# Side-chain swaps in a minibinder against bacterial single-stranded DNA-binding protein

The starting design was a 65-residue minibinder that laid two helices across a helix and neighbouring strands of bacterial single-stranded DNA-binding protein. All structures and effects here were computed, and none was measured.

Target sequence: MAGVNKVILVGRLGRDPEMTYTPSGMAVCKFSIATSKKRKDGNEVTAWHRCTAFGKSGEIIGQYMSKGRELYVEGEIQYGQYEKDGITRYTTDIIVNQFTFIGGRGGGQDSSSQDDSYQNYDSGQGNSNYQNTPQQGPPPQHQMPPDDDIPF

Starting binder: SPQEVAEDREDLMILYRAFMQARAIMLRRLRDEGLSPEQLRDYMDFLGRMYRDMQGIIRRLRAAQ

Computed backbone of the complex, before any changes:
């Protein structure tokens, strides 16, 4: 075994997902998941996890998720870097392998959620990966958090 | 086209799994804790949109048969 690279996150989106497409037409969905932890001194600490989902999973996340909605994500950590103004910047991203809609409150139906989506045809975007079965989601959560406080 | 049919089948499979998991979570919360009227409406709207989208895919697949 070459090791394990696994991240599990349950949290709420801090803003609507950003959708972009590669030149070959593959969807790239970028979003951030907030998780919060209450410290023993009563202060709350929020961590933001940058996530990227590709392909059909990315399209579905981008179509149905919006600011404040809950999402379960399984993925892996990917480290990267880029240059801006001559300065090297380091990034940490979560590449999404699986997701589960948890539901819950939020502004998830605030706008344009009633639009008929135009089908985006790209004949170069073949998913020949029919050996991939959809993964089972995590066990359901038994509680509904009232705001951004999400049980694990 | 065969490729469009394959894409629709994959989309349907992924969306169906996501729908059934979300519905199961909603039903468990309703049973165990209850949901406010606002929470229930949000769940039903969210699930309803997914359901309508799945029905659209199913209609396309049937028309391709």
């Amino acid at each position: 075994m070459a090791g394990v690279n696994k991240v599990i996150l349950v949290g709420r989106l801090g803003r609507d997902p950003e959708m972009t497409y590669t030149p070959s037409g593959m969807a790239v969905c970028k979003f951030s998941i907030a998780t919060s932890k209450k410290r023993k001194d009563g202060n709350e600490v929020t961590a933001w996890h940058r996530c990227t989902a590709f392909g059909k999973s990315g399209e579905i996340i981008g179509q149905y998720m919006s600011k404040g909605r809950e999402l379960y994500v399984e993925g892996e950590i990917q480290y990267g870097q880029y240059e801006k103004d001559g300065i090297t910047r380091y990034t940490t991203d979560i590449i999404v392998n699986q997701f589960t809609f948890i539901g819950g409150r939020g502004g998830g139906q605030d706008s344009s959620s009633q639009d008929d989506s135009y089908q985006n045809y790209d004949s170069g975007q073949g998913n020949s990966n029919y050996q991939n079965t959809p993964q089972q989601g995590p066990p359901p959560q038994h509680q509904m958090p009232p705001d951004d406080d999400i049980p694990f | 086209s065969p490729q469009e049919v394959a894409e629709d089948r994959e989309d349907l499979m992924i969306l169906y799994r996501a729908f059934m998991q979300a519905r199961a979570i909603m039903l468990r919360r309703l049973r165990d804790e209850g949901l406010s009227p606002e929470q229930l409406r949000d769940y039903m709207d969210f699930l309803g949109r997914m359901y309508r989208d799945m029905q659209g895919i199913i209609r396309r697949l049937r028309a391709a048969q």

On binder helix 1, I14 and L15 packed against target I60, A18 against target F101, and I25 against target I102. From helix 2, F46 and M50 met the target's aromatic Y64 and F101. Polar contacts surrounded this hydrophobic patch, including salt bridges from binder D11, R29, E38 and D42 to target K56, E70, R105 and R69, respectively.

Each variant was compared with its parent, the best design up to that point.

## R52->Y

R52->Y left predicted binding about unchanged. Neither the arginine nor the tyrosine at this helix 2 position held a steady target contact, although the pose shifted. The parent was kept.

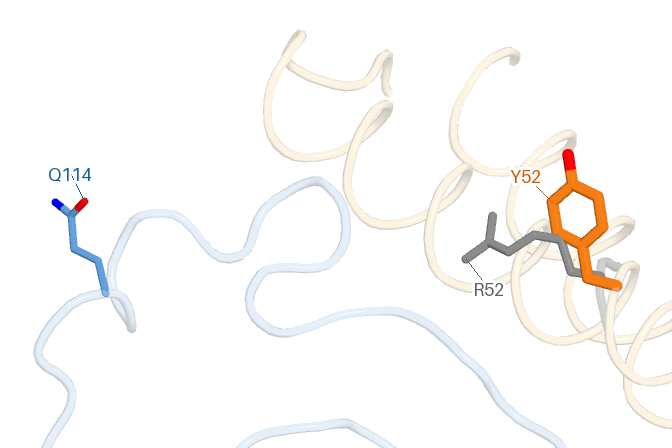
R52->Y with target Q114; close-ups show the old side chain in gray, the new one in orange and target residues in blue. These views use one predicted model apiece and draw its polar contacts as dashes; only those that persist from model to model count as bonds in the text.

## Q21->H + D42->N

With Q21->H + D42->N, the binder was predicted to bind far worse. Q21 on helix 1 had hydrogen-bonded to target T100, and D42 on helix 2 had paired with target R69. The variant had no reliable pose. Asparagine lacks the charge for that salt bridge and histidine has different hydrogen-bonding geometry, so either could have contributed.

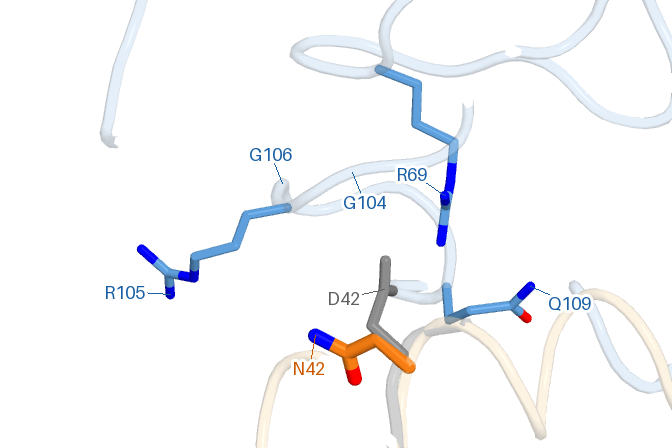
D42->N laid onto the parent's pose, with target R69, G104 and R105.

## E33->D

E33->D probably made no real difference to predicted affinity. It shortened an acidic side chain on helix 1 that had no lasting target contact before or after. The pose moved, but the parent stayed.

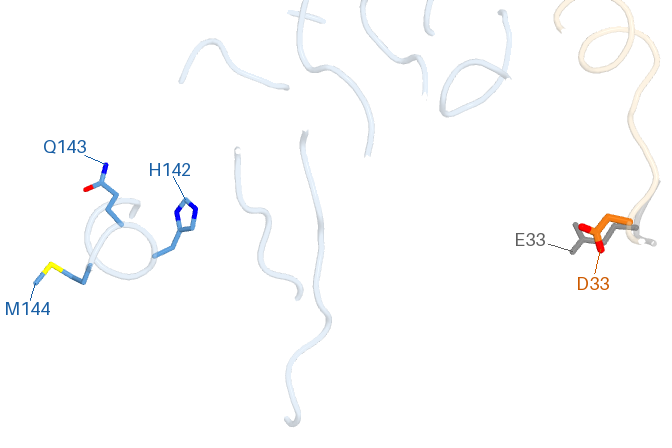
E33->D with target H142, Q143 and M144.

## R29->H + Q39->E

R29->H + Q39->E weakened predicted binding, and the variant could not be placed with confidence. Binder R29 had formed a salt bridge with target E70, which a shorter, mostly neutral histidine would struggle to keep. Q39 on helix 2 had no steady partner, though its swap added negative charge and could also have mattered.

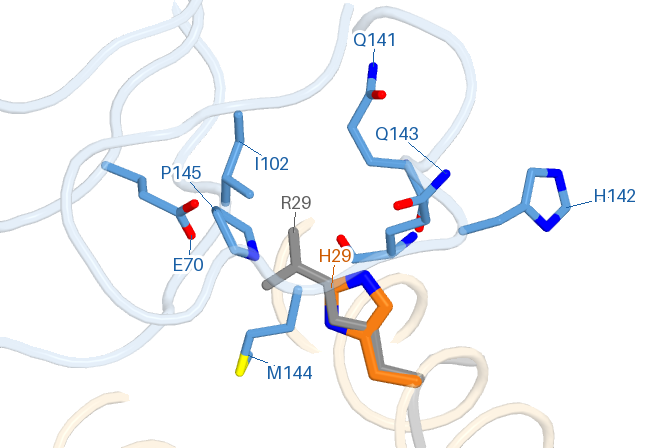
R29->H laid onto the parent's pose, with target residues including E70 and I102.

## A22->Q

With A22->Q, the binder was expected to bind better. The alanine on helix 1 had only grazed target F101. In a shifted pose, glutamine packed against that ring and hydrogen-bonded to the backbone of target I102. Reaching the strand with its amide plausibly helped in this setting, and the variant became the parent.

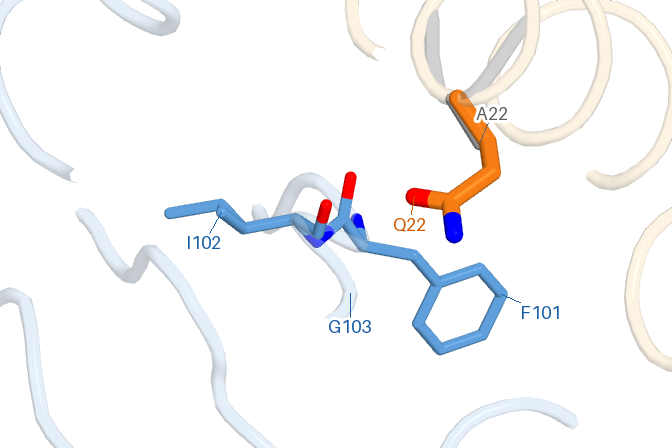
A22->Q with target F101, I102 and G103, the old binder laid onto the new pose.

## M20->L + F46->H

M20->L + F46->H probably brought a large loss in predicted affinity. M20 on helix 1 had no regular target contact, whereas F46 on helix 2 had nestled against target Y64, R69 and F101. No dependable pose emerged. A polar ring in that largely hydrophobic site was the likelier cause, although the swaps were not separated.

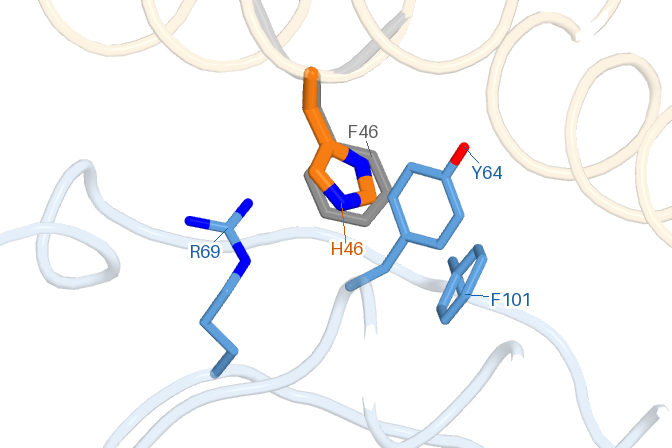
F46->H laid onto the parent's pose, with target Y64, R69 and F101.

## Q21->N + R29->K

Predicted binding fell with Q21->N + R29->K, and the pose was uncertain. Both swaps kept the general chemistry but shortened the reach. Binder Q21 had packed on and hydrogen-bonded to target T100, which asparagine may have been too short to do. In this parent, R29 only brushed target E70, I102 and G103.

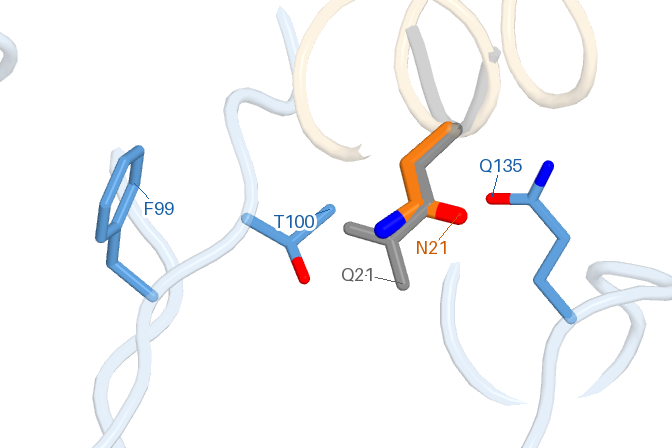
Q21->N laid onto the parent's pose, with target F99, T100 and Q135.

## M13->H + E33->L

With M13->H + E33->L, modelled binding was far worse. Neither helix 1 residue had held a steady contact with the target, yet the variant found no convincing placement. The contacts did not explain this loss.

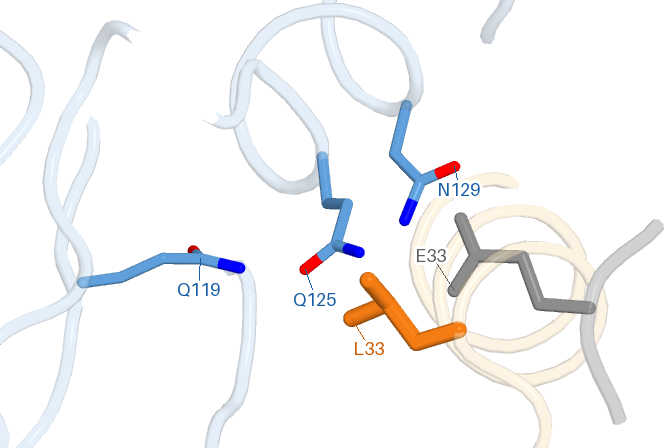
E33->L laid onto the parent's pose, with target Q119, Q125 and N129.

## Q21->Y + R28->T

Q21->Y + R28->T probably lowered predicted affinity, and its pose was unresolved. A bulky tyrosine may have been unable to reproduce the hydrogen bond from binder Q21 to target T100. R28 had no steady target partner, but threonine is a poorer helix former and could have unsettled helix 1.

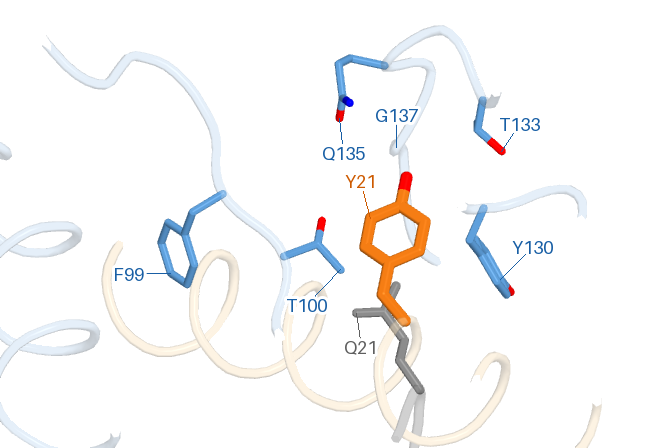
Q21->Y with target residues including F99 and T100.

## D11->M

D11->M greatly improved predicted binding. The aspartate on helix 1 had formed a salt bridge with target K56, but it also sat close to the like charge of target E59. The pose shifted, and methionine packed against target E59 and I60.

Removing the repulsion and adding nonpolar contact apparently outweighed the lost bridge, a reminder to judge a charge by all its neighbours. This variant became the parent, carrying Q22 and M11.

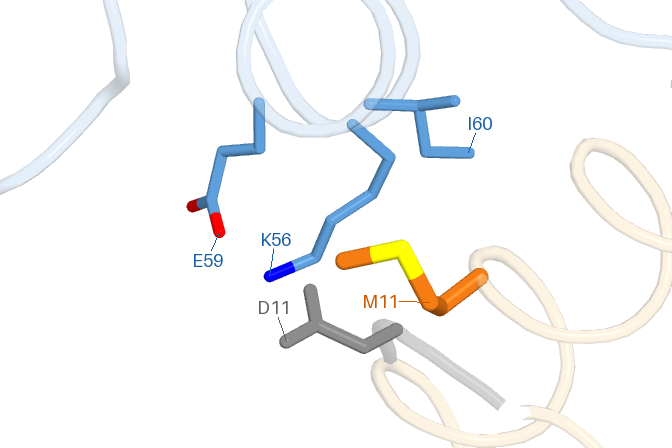
D11->M with target K56, E59 and I60.

## F46->M

With F46->M, the binder was predicted to bind far worse and had no trustworthy pose. This swap stood alone, so it isolated the phenylalanine that had packed against target Y64, R69 and F101. Methionine is also hydrophobic, which suggested that the site needed the broad, rigid face of the ring.

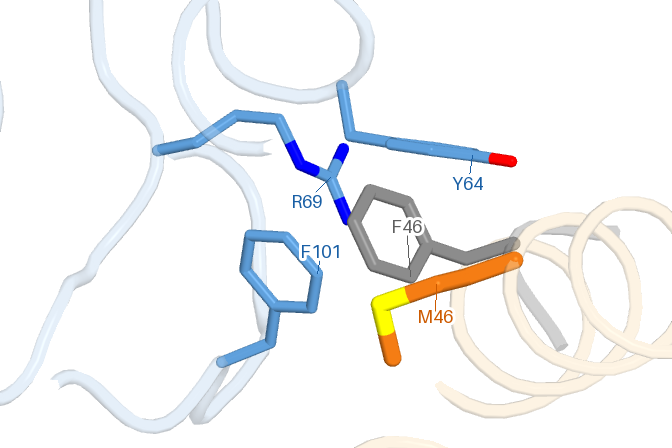
F46->M laid onto the parent's pose, with target Y64, R69 and F101.

## R62->N

R62->N probably cost a great deal of predicted affinity. R62, near the end of helix 2, had no persistent target contact, yet the variant could not be docked confidently. The interface contacts offered no explanation.

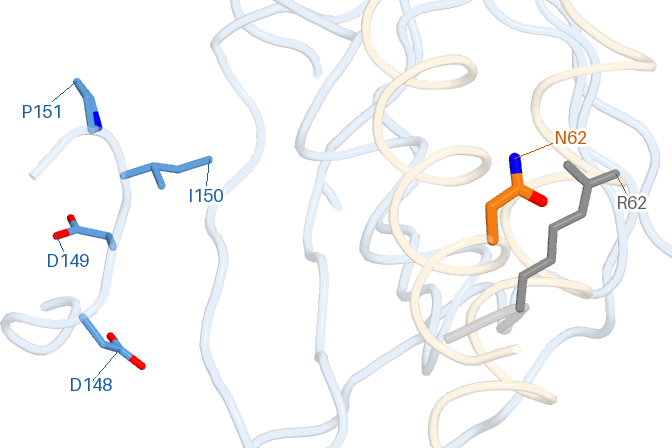
R62->N with target D148, D149, I150 and P151.

## Y16->L + R17->F

Y16->L + R17->F sharply weakened predicted binding and left the placement in doubt. On helix 1, R17 had hydrogen-bonded to target Q98, while Y16 had no steady partner. A phenylalanine side chain cannot make that bond, which may explain part of the loss, though the leucine could have shared the blame.

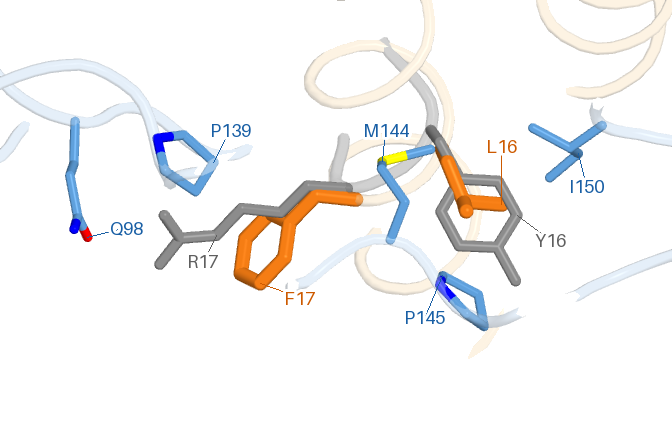
Y16->L + R17->F laid onto the parent's pose, with target residues including Q98.

## R9->M

With R9->M, the binder was expected to bind far worse. Neither side chain at this helix 1 position touched the target steadily. However, the pose shifted and binder E7 lost its salt bridge with target K56, so the damage may have been indirect.

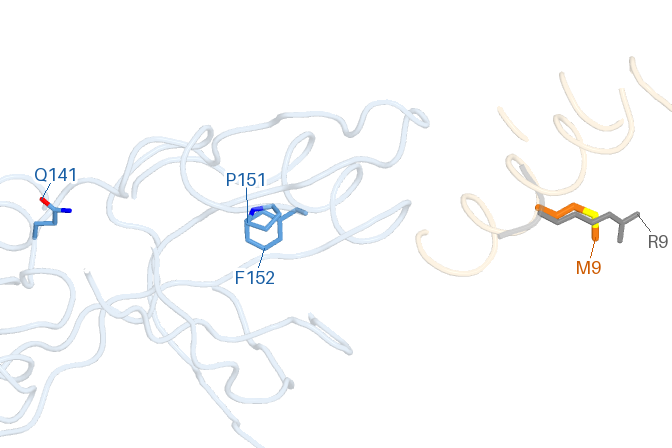
R9->M with target Q141, P151 and F152.

## M50->I

M50->I probably caused a large drop in predicted affinity, with no credible pose. The methionine on helix 2 had packed against target Y64 and F101. Isoleucine is shorter and branches next to the backbone, so it may have fitted poorly against rings that suited a flexible chain.

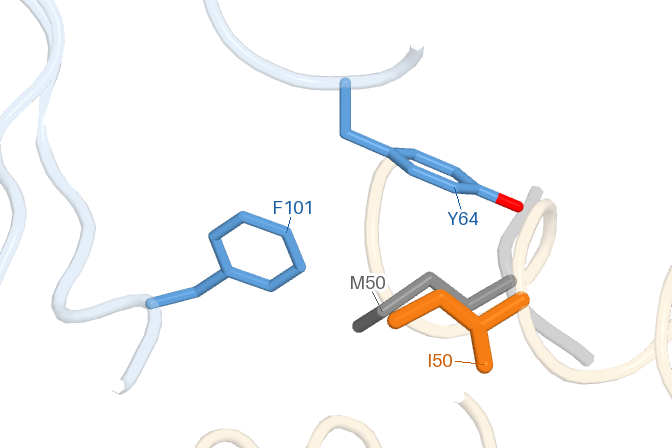
M50->I laid onto the parent's pose, with target Y64 and F101.

## I14->F + F46->I

Predicted binding was much weaker with I14->F + F46->I, and the pose was indeterminate. Binder I14 had packed against target K56, I60 and F99, where a ring may have been too bulky. Binder position 46 again lost its ring beside target Y64, R69 and F101. Either swap could have disrupted the hydrophobic centre.

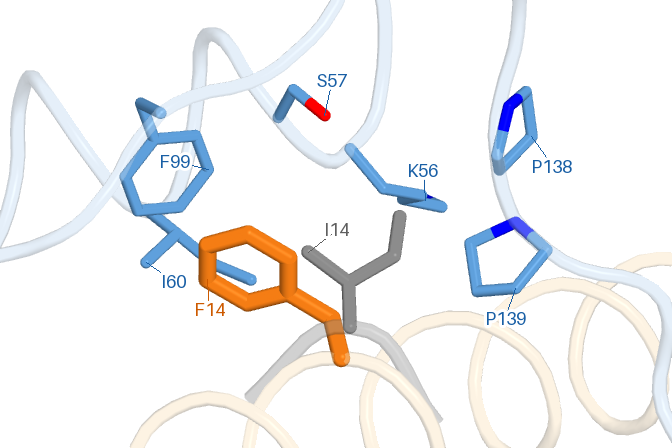
I14->F laid onto the parent's pose, with target residues including K56, I60 and F99.

## R9->F + F46->M

With R9->F + F46->M, modelled binding was far worse and no firm pose appeared. F46->M had already done similar harm alone, presumably by weakening the packing on target Y64, R69 and F101. A ring at binder position 9, which had lacked a steady target contact, did not compensate.

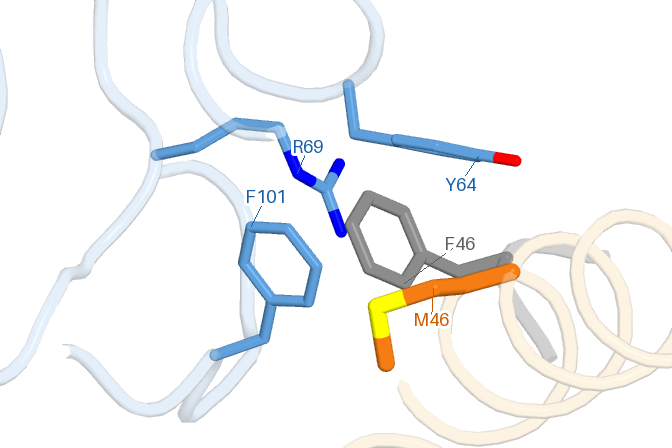
F46->M laid onto the parent's pose, with target Y64, R69 and F101.

## Q22->A + D53->H

Q22->A + D53->H probably brought a gain in predicted affinity. The restored alanine gave up the hydrogen bond to the backbone of target I102 but still packed on target F101. On helix 2, D53 had hydrogen-bonded to target Q63 and Y64, and histidine kept only the bond to Y64. The pose shifted, and binder R29 regained its salt bridge with target E70.

Neither swap could take sole credit, but the glutamine was evidently dispensable in this setting. Both were carried forward.

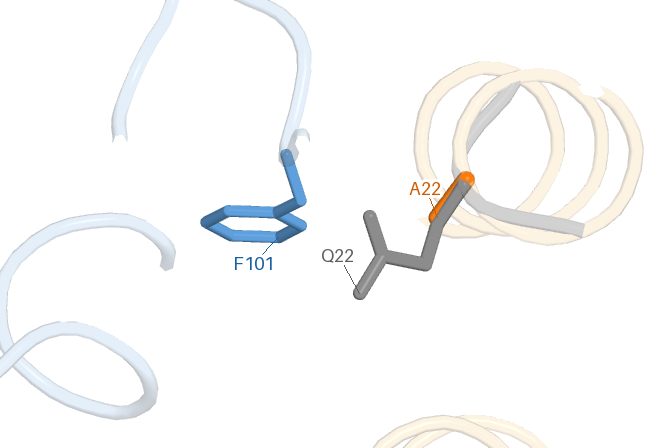
Q22->A with target F101, the old binder laid onto the new pose.

## The resulting design

That last variant was the best overall. It differed from the start only by D11->M + D53->H, had a confidently modelled interface, and was predicted to bind far better.

Final binder: SPQEVAEDREMLMILYRAFMQARAIMLRRLRDEGLSPEQLRDYMDFLGRMYRHMQGIIRRLRAAQ

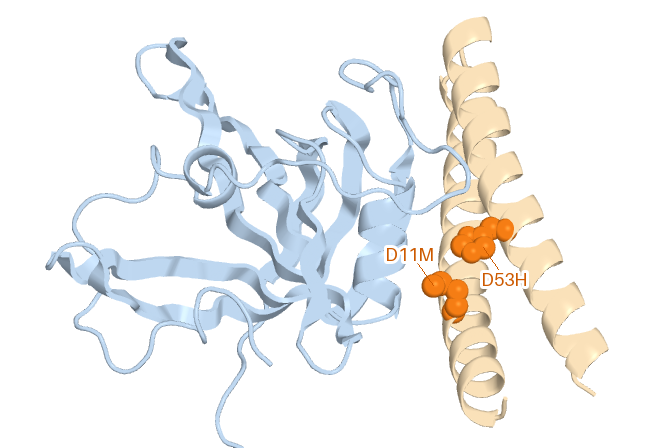
The whole final complex, with the target in pale blue, the binder in pale orange and side chains that differ from the start as orange spheres.

## What this target wants from a binder

The predictions favored a closely fitted hydrophobic centre. Against target Y64 and F101, they preferred phenylalanine at binder position 46 and methionine at 50. Binder I14, L15, A18 and I25 extended the packing to target I60, F99 and I102. Beside target E59 and I60, methionine at binder position 11 was much preferred to aspartate, while binder E7 paired with target K56.

Around the rim, the favored design kept polar side chains. Binder R17, Q21 and Y43 hydrogen-bonded along the target strand from F99 to I102, while R49 and H53 bonded to the target helix at Q63 and Y64. Binder R29 and D42 complemented target E70 and R69. Evidence for these choices came only from paired swaps or modelled contacts. Binder position 22 accepted alanine or glutamine, depending on context.

The predictions argued against an acid at binder position 11, removal of the ring at 46, and branched isoleucine at 50. They also discouraged treating residues outside the interface as free to change, since swapping binder R9 or R62 alone sharply reduced predicted binding.